Biochemist: The target is putative odorant-binding protein 56a from Aedini.

Target sequence: MTSIRLLGLIVFAGVLGQCASQISSDDAKKIDDYRKECVELSDVSVESAVKIHSGVEIEDPDWSTKRYVQCFFQKMQFMDENGVMLKDAVVEFFSRIQDESRAKAMVQNCDIQKENPLDTAYAVLVCYQRNKN

Starting nanobody, numbered sequentially: QVQLVETGGGLVQPGGSLRLSCTASGFTFSQYYMYWVRQAPGKGLEWLSEITAVSGSTSYADSVKGRFTISRDNAKNTLYLQMNSLQPDDTAVYFCAKHEDPGVIGFFGRLYWGQGTQVTVSS

Predicted complex (target, then binder):
């Protein structure tokens, strides 16, 4: 039946309607383009890229999967060229779709740095997925 | 409140075609990425296709690329899957799915499923 996580949220219909209006058509197109570009640059399978964006668990992610996440984070300006998360930029983006205190909490709870940018990107992605309100 | 109602399933011979429809209500359809997935007997869910919200870009699993076509009509709140060259291995319950969140914030989203429609391919 209907998942409570989906749209048993009457609040969702009202709140997300407002939040969704803050993602412009231009921003949405850029993000679609970034996904396509990063699939090409990383050699990740299209299926794995869709799973990443659909919150589907990927067991034992390979290097192409991690390259995809790093690429996408860098295109979104969530990560710099040295593999450092740009936390203020992430908060700014996610504050447009949820309240700022929740965006700050997510970023703070996921302040992860690994030895290399690929592992950092993937660890942060997984953490963000787990800390979504 | 939110409803995804799949129709168009049925029995078809190998090599045949079917067109599935998914009528959506209770949310702003045009703002959401939409998906087709299926579940064959005794198997897990298999992702088949995604269509994005704004640009309408499409992507397909290798198992259906070239045979299946996803499309949407935002004015009618309807998602479609055109299935050609059907084979017995395509026998499954087919589900329409929407992303939990609008737009491309799919890093956080799970999929919300309809009730499904049965497609059976046999001679």

Structural biologist: Every structure and outcome here is a model's prediction, untested by experiment.

Biochemist: What does V104G in the binder's CDR3 do?

Structural biologist: It is predicted to bind better and becomes the working design. Valine only grazes target I31 and R35, and glycine grazes R35 and H53. Little contact is sacrificed, so perhaps the flexible glycine lets the loop settle more comfortably.

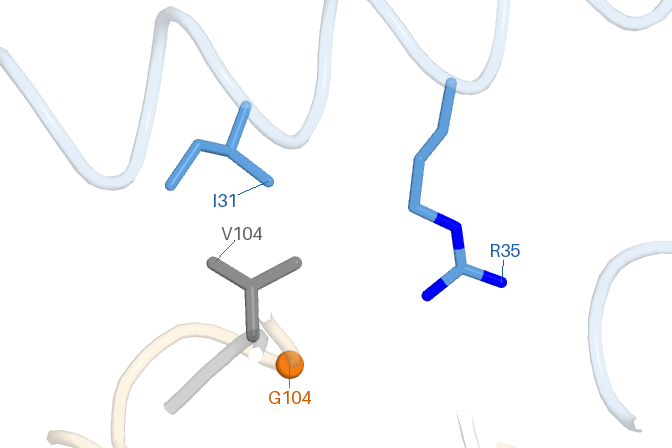
V104G near target I31 and R35, with the old side chain gray, the new orange and target residues blue. Each close-up shows one of several predicted models, with close polar atoms joined by dashes; the discussion ignores those that don't recur across predictions.

Biochemist: And Y35V in CDR1?

Structural biologist: Predicted binding is much weaker. Tyrosine rests against target V50, whereas valine finds no lasting partner, probably for lack of reach. The binder shifts, and its G109 loses a backbone hydrogen bond to target G55.

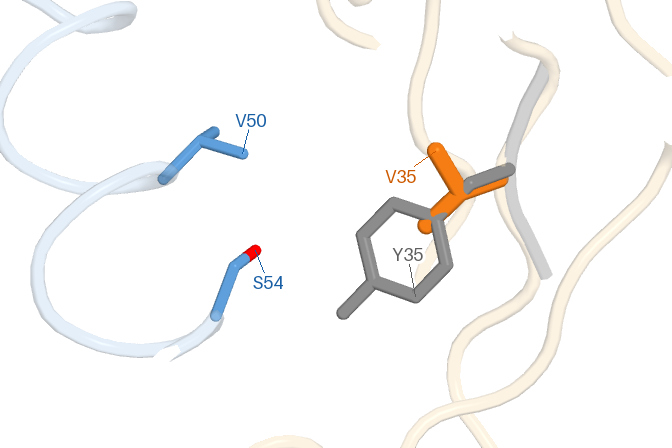
Y35V with target V50 and S54.

Biochemist: What about P102M, G106V and F108N together in CDR3?

Structural biologist: The predicted effect is negative. Methionine trades proline's contact with target A20 for S21 and I23, and valine reaches target F94 and I97. Asparagine leaves phenylalanine's hydrophobic partners, target F94 and M106, for polar Q129 and N131. Losing the ring may hurt, but the pose moves and no mutation is isolated.

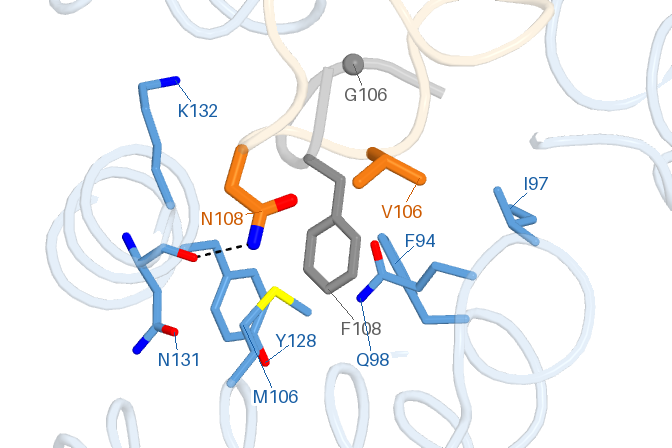
F108N and G106V with target F94, I97, M106 and N131.

Biochemist: How does V54R in CDR2 fare?

Structural biologist: It is a poorer predicted binder. Valine sits against target A28, while arginine merely brushes S25 and K29, and binder S55 loses its hydrogen bond to target D32. A long, positive side chain may be unwelcome beside that lysine.

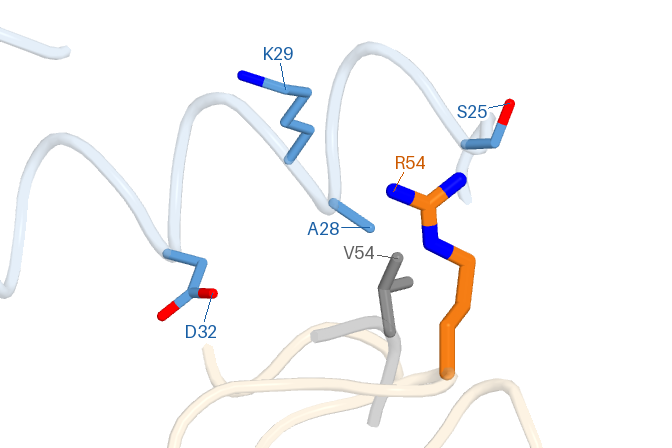
V54R with target S25, A28, K29 and D32.

Biochemist: And G106L, F107R and Y112W, all in CDR3?

Structural biologist: Together they are predicted to destabilize the complex greatly, leaving no reliable pose. Beforehand, binder G106 makes only glancing contacts and Y112 no steady ones, but F107 nestles among target F73, F78, F94 and L125. Burying a charge there is a plausible cause, though the other mutations could contribute.

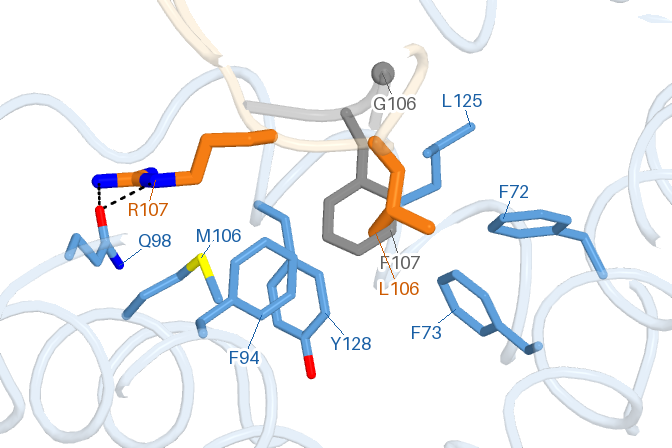
F107R and G106L with target F72, F73, F94 and L125.

Biochemist: What happens with Y33K in CDR1 plus F108H and R110W in CDR3?

Structural biologist: This variant is predicted to bind far worse and cannot be placed with confidence. In the working design, Y33 hydrogen-bonds to target D32 and lies against R35, F108 meets target F94 and M106, and R110 skims target S54 and N133. Lysine near arginine, or polar histidine on a hydrophobic patch, might each be costly.

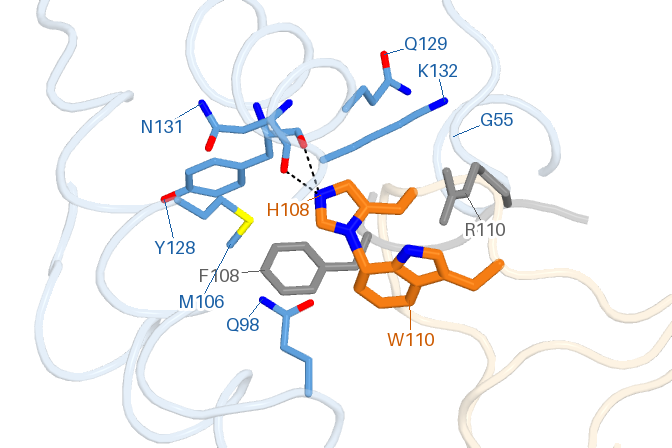
F108H and R110W with target M106, Y128 and K132.

Biochemist: The next round pairs A53P and V54F in CDR2. What follows?

Structural biologist: Predicted binding is stronger, and both are kept. Proline touches target A28, where alanine had no steady contact, and phenylalanine extends valine's A28 contact to target S24 and S25. Broader packing may outweigh the hydrogen bonds that binder Y33 and S55 lose to target D32, especially as Y33 gains one to target R35.

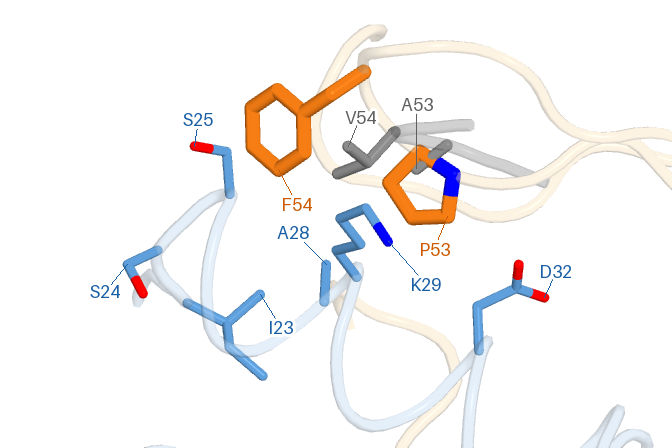
V54F and A53P with target S24, S25, A28 and D32.

Biochemist: What about F108I alone?

Structural biologist: It is predicted to bind worse. Isoleucine retains target F94, M106 and Y128 but misses Q129 and K132, which the ring reaches. Hydrophobicity alone seems insufficient; the ring's size and flat face probably matter.

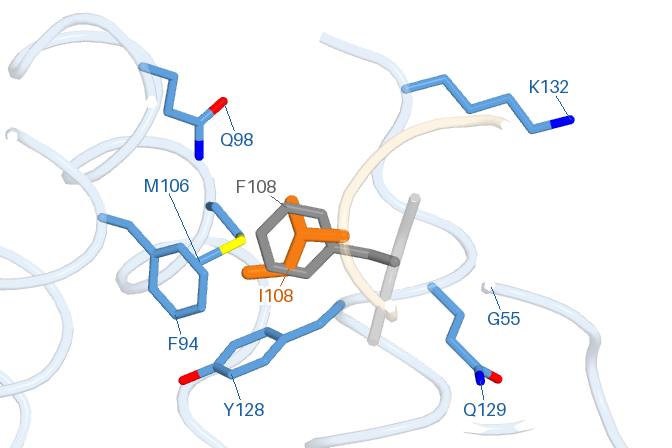
F108I with target F94, M106, Y128, Q129 and K132.

Biochemist: And F29V in CDR1?

Structural biologist: The predicted effect is positive, so it joins the working design. Neither side chain holds a target contact, suggesting an indirect effect through loop shape. Binder Y35 and H99 gain contact with target S54, and binder D101 with target I97, while binder Y33 loses its hold on target R35.

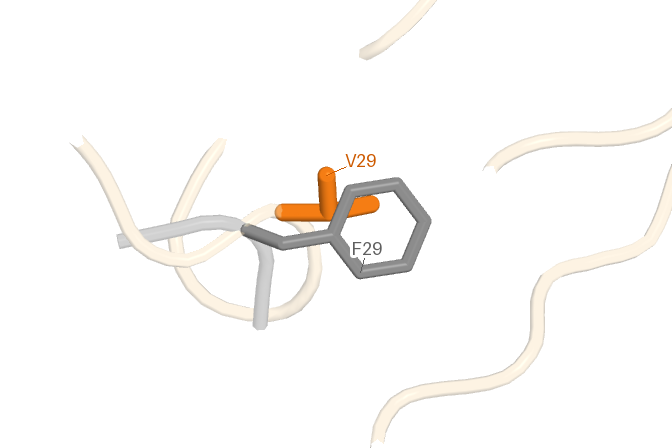
F29V, with no target residue close enough to draw.

Biochemist: How about Y33W with T52K in CDR2?

Structural biologist: That is a much poorer predicted binder, with no dependable pose. Tyrosine lightly touches target I31 and R35, and threonine fits against target D32. Lysine might seem a natural partner for aspartate, but two larger residues could crowd this helix.

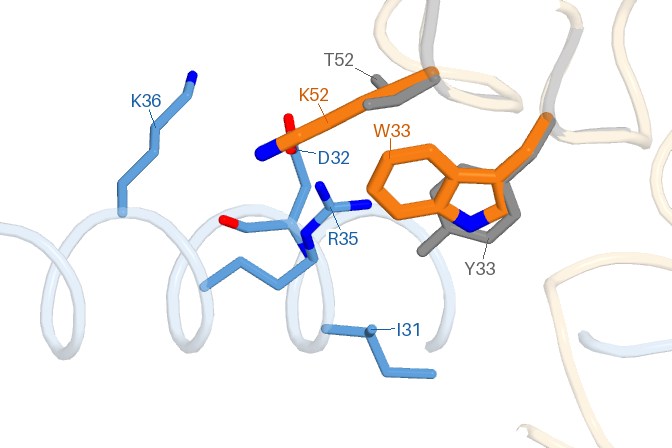
T52K and Y33W laid onto the earlier design's pose, with target I31, D32, R35 and K36.

Biochemist: And Y33T by itself?

Structural biologist: Predicted binding is far weaker. Threonine loses tyrosine's faint contacts with target I31 and R35. Binder I105 also loses its backbone hydrogen bond to target H53 and its contact with F72, although binder E100 and D101 gain salt bridges to target K132. The cost may lie in this CDR3 rearrangement.

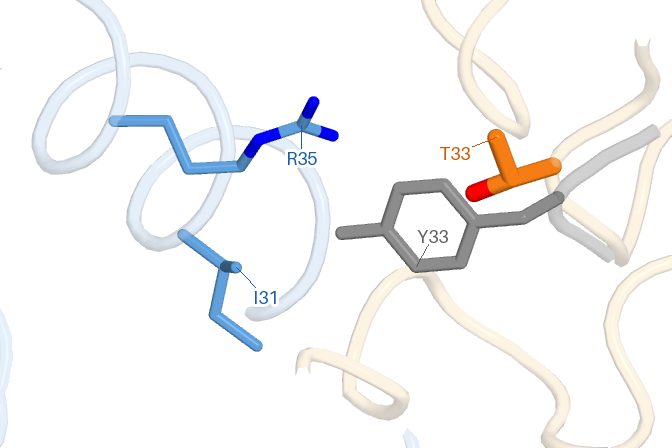
Y33T with target I31 and R35.

Biochemist: What if Y33T comes with D101F and R110T in CDR3?

Structural biologist: The trio is predicted to stabilize the complex, and all three carry forward. Binder T33 still has no steady partner. Phenylalanine keeps aspartate's contact with target I97, a better chemical match, while giving up a hydrogen bond to Q98. Replacing R110 sacrifices a hydrogen bond to target K132's backbone but removes a positive charge near target R102, probably easing repulsion. Binder F107 also gains contact with target F94. The CDR3 pair thus more than offsets a mutation that is harmful alone, though their shares cannot be separated.

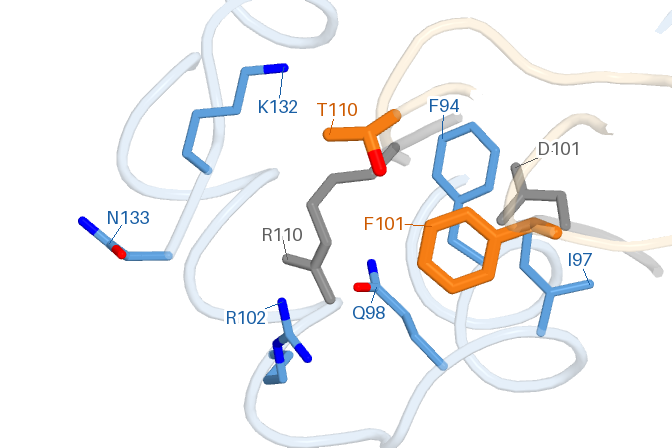
D101F and R110T with target I97, Q98, R102 and K132.

Biochemist: What does S55T in CDR2 do?

Structural biologist: Predicted binding is essentially unchanged, so serine stays. Both hydroxyls hydrogen-bond to target D32, and threonine's added contact with target K29 brings no evident benefit.

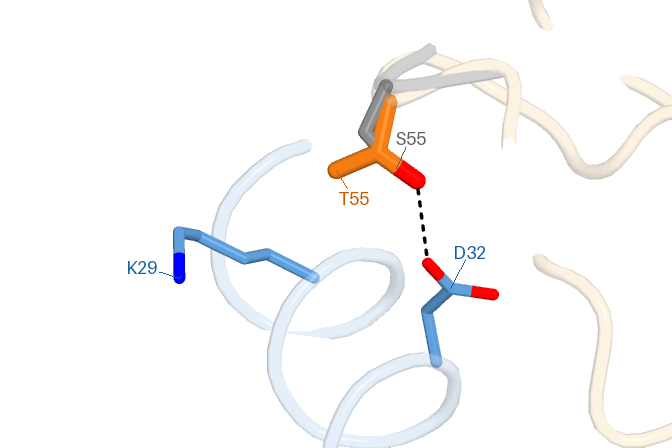
S55T with target K29 and D32.

Biochemist: And Q31P, S55D and G104K, one in each CDR?

Structural biologist: The predicted effect is strongly negative, and no trustworthy pose emerges. Binder Q31 has no steady contact to lose, but proline could distort its loop. Aspartate replaces a hydrogen-bond partner of target D32 with a like charge, and lysine adds bulk and positive charge where glycine skirts target I31, R35 and H53. Any of these could contribute.

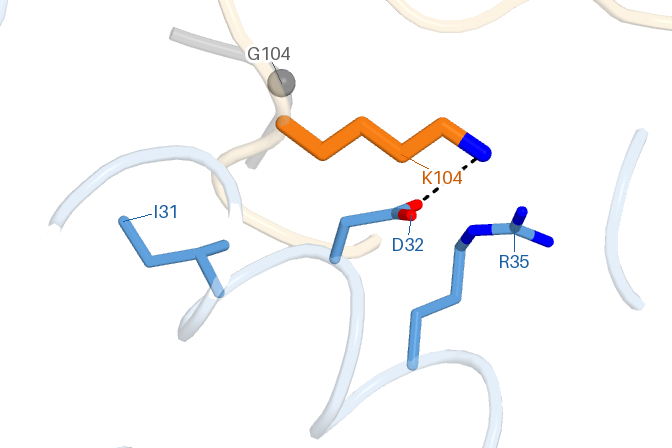
G104K with target I31, D32 and R35.

Biochemist: How does G106P in CDR3 turn out?

Structural biologist: It is predicted to bind worse. Glycine just brushes target H53, while proline leans on target I97, so contacts alone don't explain it. The loop may need glycine's backbone freedom.

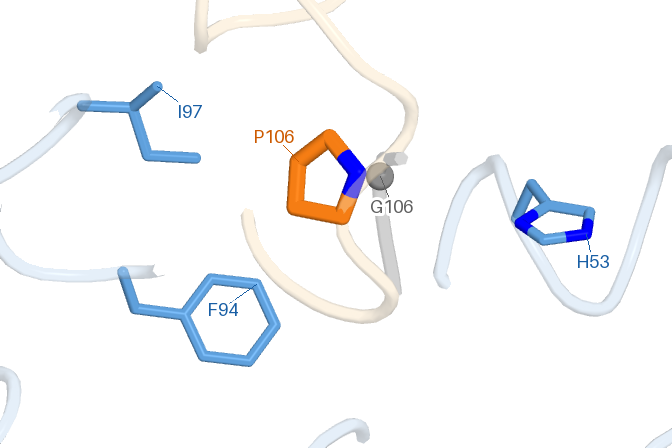
G106P with target H53, F94 and I97.

Biochemist: What about F54D in CDR2?

Structural biologist: It is predicted to destabilize the complex severely. The ring's contacts with target S25 and A28 vanish, the binder repositions, and its S55 loses the hydrogen bond to target D32. Taken with the arginine result, this suggests the patch prefers a nonpolar partner to either charge.

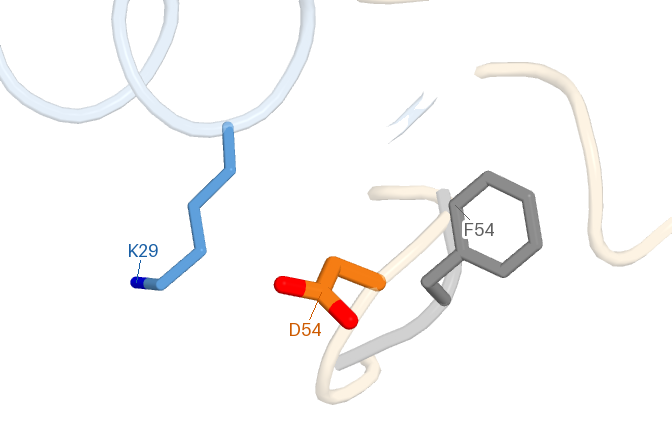
F54D near target K29, with the old binder laid onto the new pose.

Biochemist: And Q31S in CDR1?

Structural biologist: The predicted effect is neutral, and glutamine stays. Neither residue engages the target steadily, which probably explains the indifference.

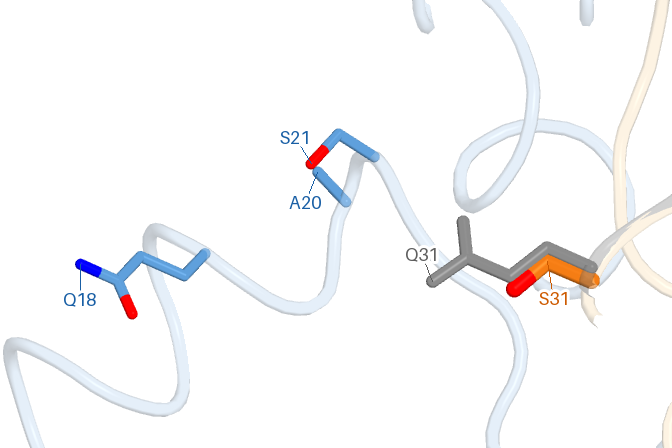
Q31S with target Q18, A20 and S21.

Biochemist: Which design comes out best?

Structural biologist: The one carrying F29V, Y33T, A53P, V54F, D101F, V104G and R110T. It is predicted to bind far better than the start, with a confidently modelled interface.

Final sequence: QVQLVETGGGLVQPGGSLRLSCTASGFTVSQYTMYWVRQAPGKGLEWLSEITPFSGSTSYADSVKGRFTISRDNAKNTLYLQMNSLQPDDTAVYFCAKHEFPGGIGFFGTLYWGQGTQVTVSS

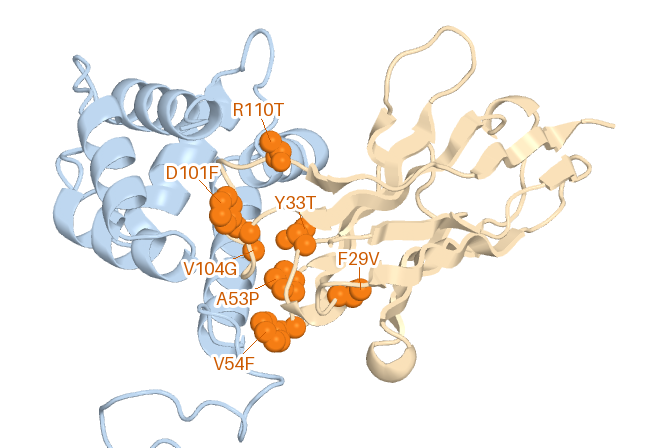
The final complex, with the target pale blue, the binder pale orange and side chains that differ from the start as orange spheres.

Biochemist: So what does this target want from a binder?

Structural biologist: The predictions favor a hydrophobic CDR3. Binder I105 and F107 sit against target F72 and F94 and hydrogen-bond through their backbones to target H53. Binder F108, best left as phenylalanine, covers target F94 and M106, while binder F101 meets target I97. Glycine suits binder positions 104 and 106.

Around that core, they favor large aromatics at binder Y35 and W47 against target V50, and a nonpolar residue at binder 54 over target A28. Binder E50 forms a salt bridge with target R35, and the small hydroxyl residues at binder 52, 55 and 57 engage target D32.

They disfavor charge at binder 54, shrinking binder Y35 or F108, and proline at 106. Combined mutations also caution, less certainly, against positive charge at binder 104, 107 and 110. Binder position 33 depends on context, with threonine favored only alongside the mutations at 101 and 110.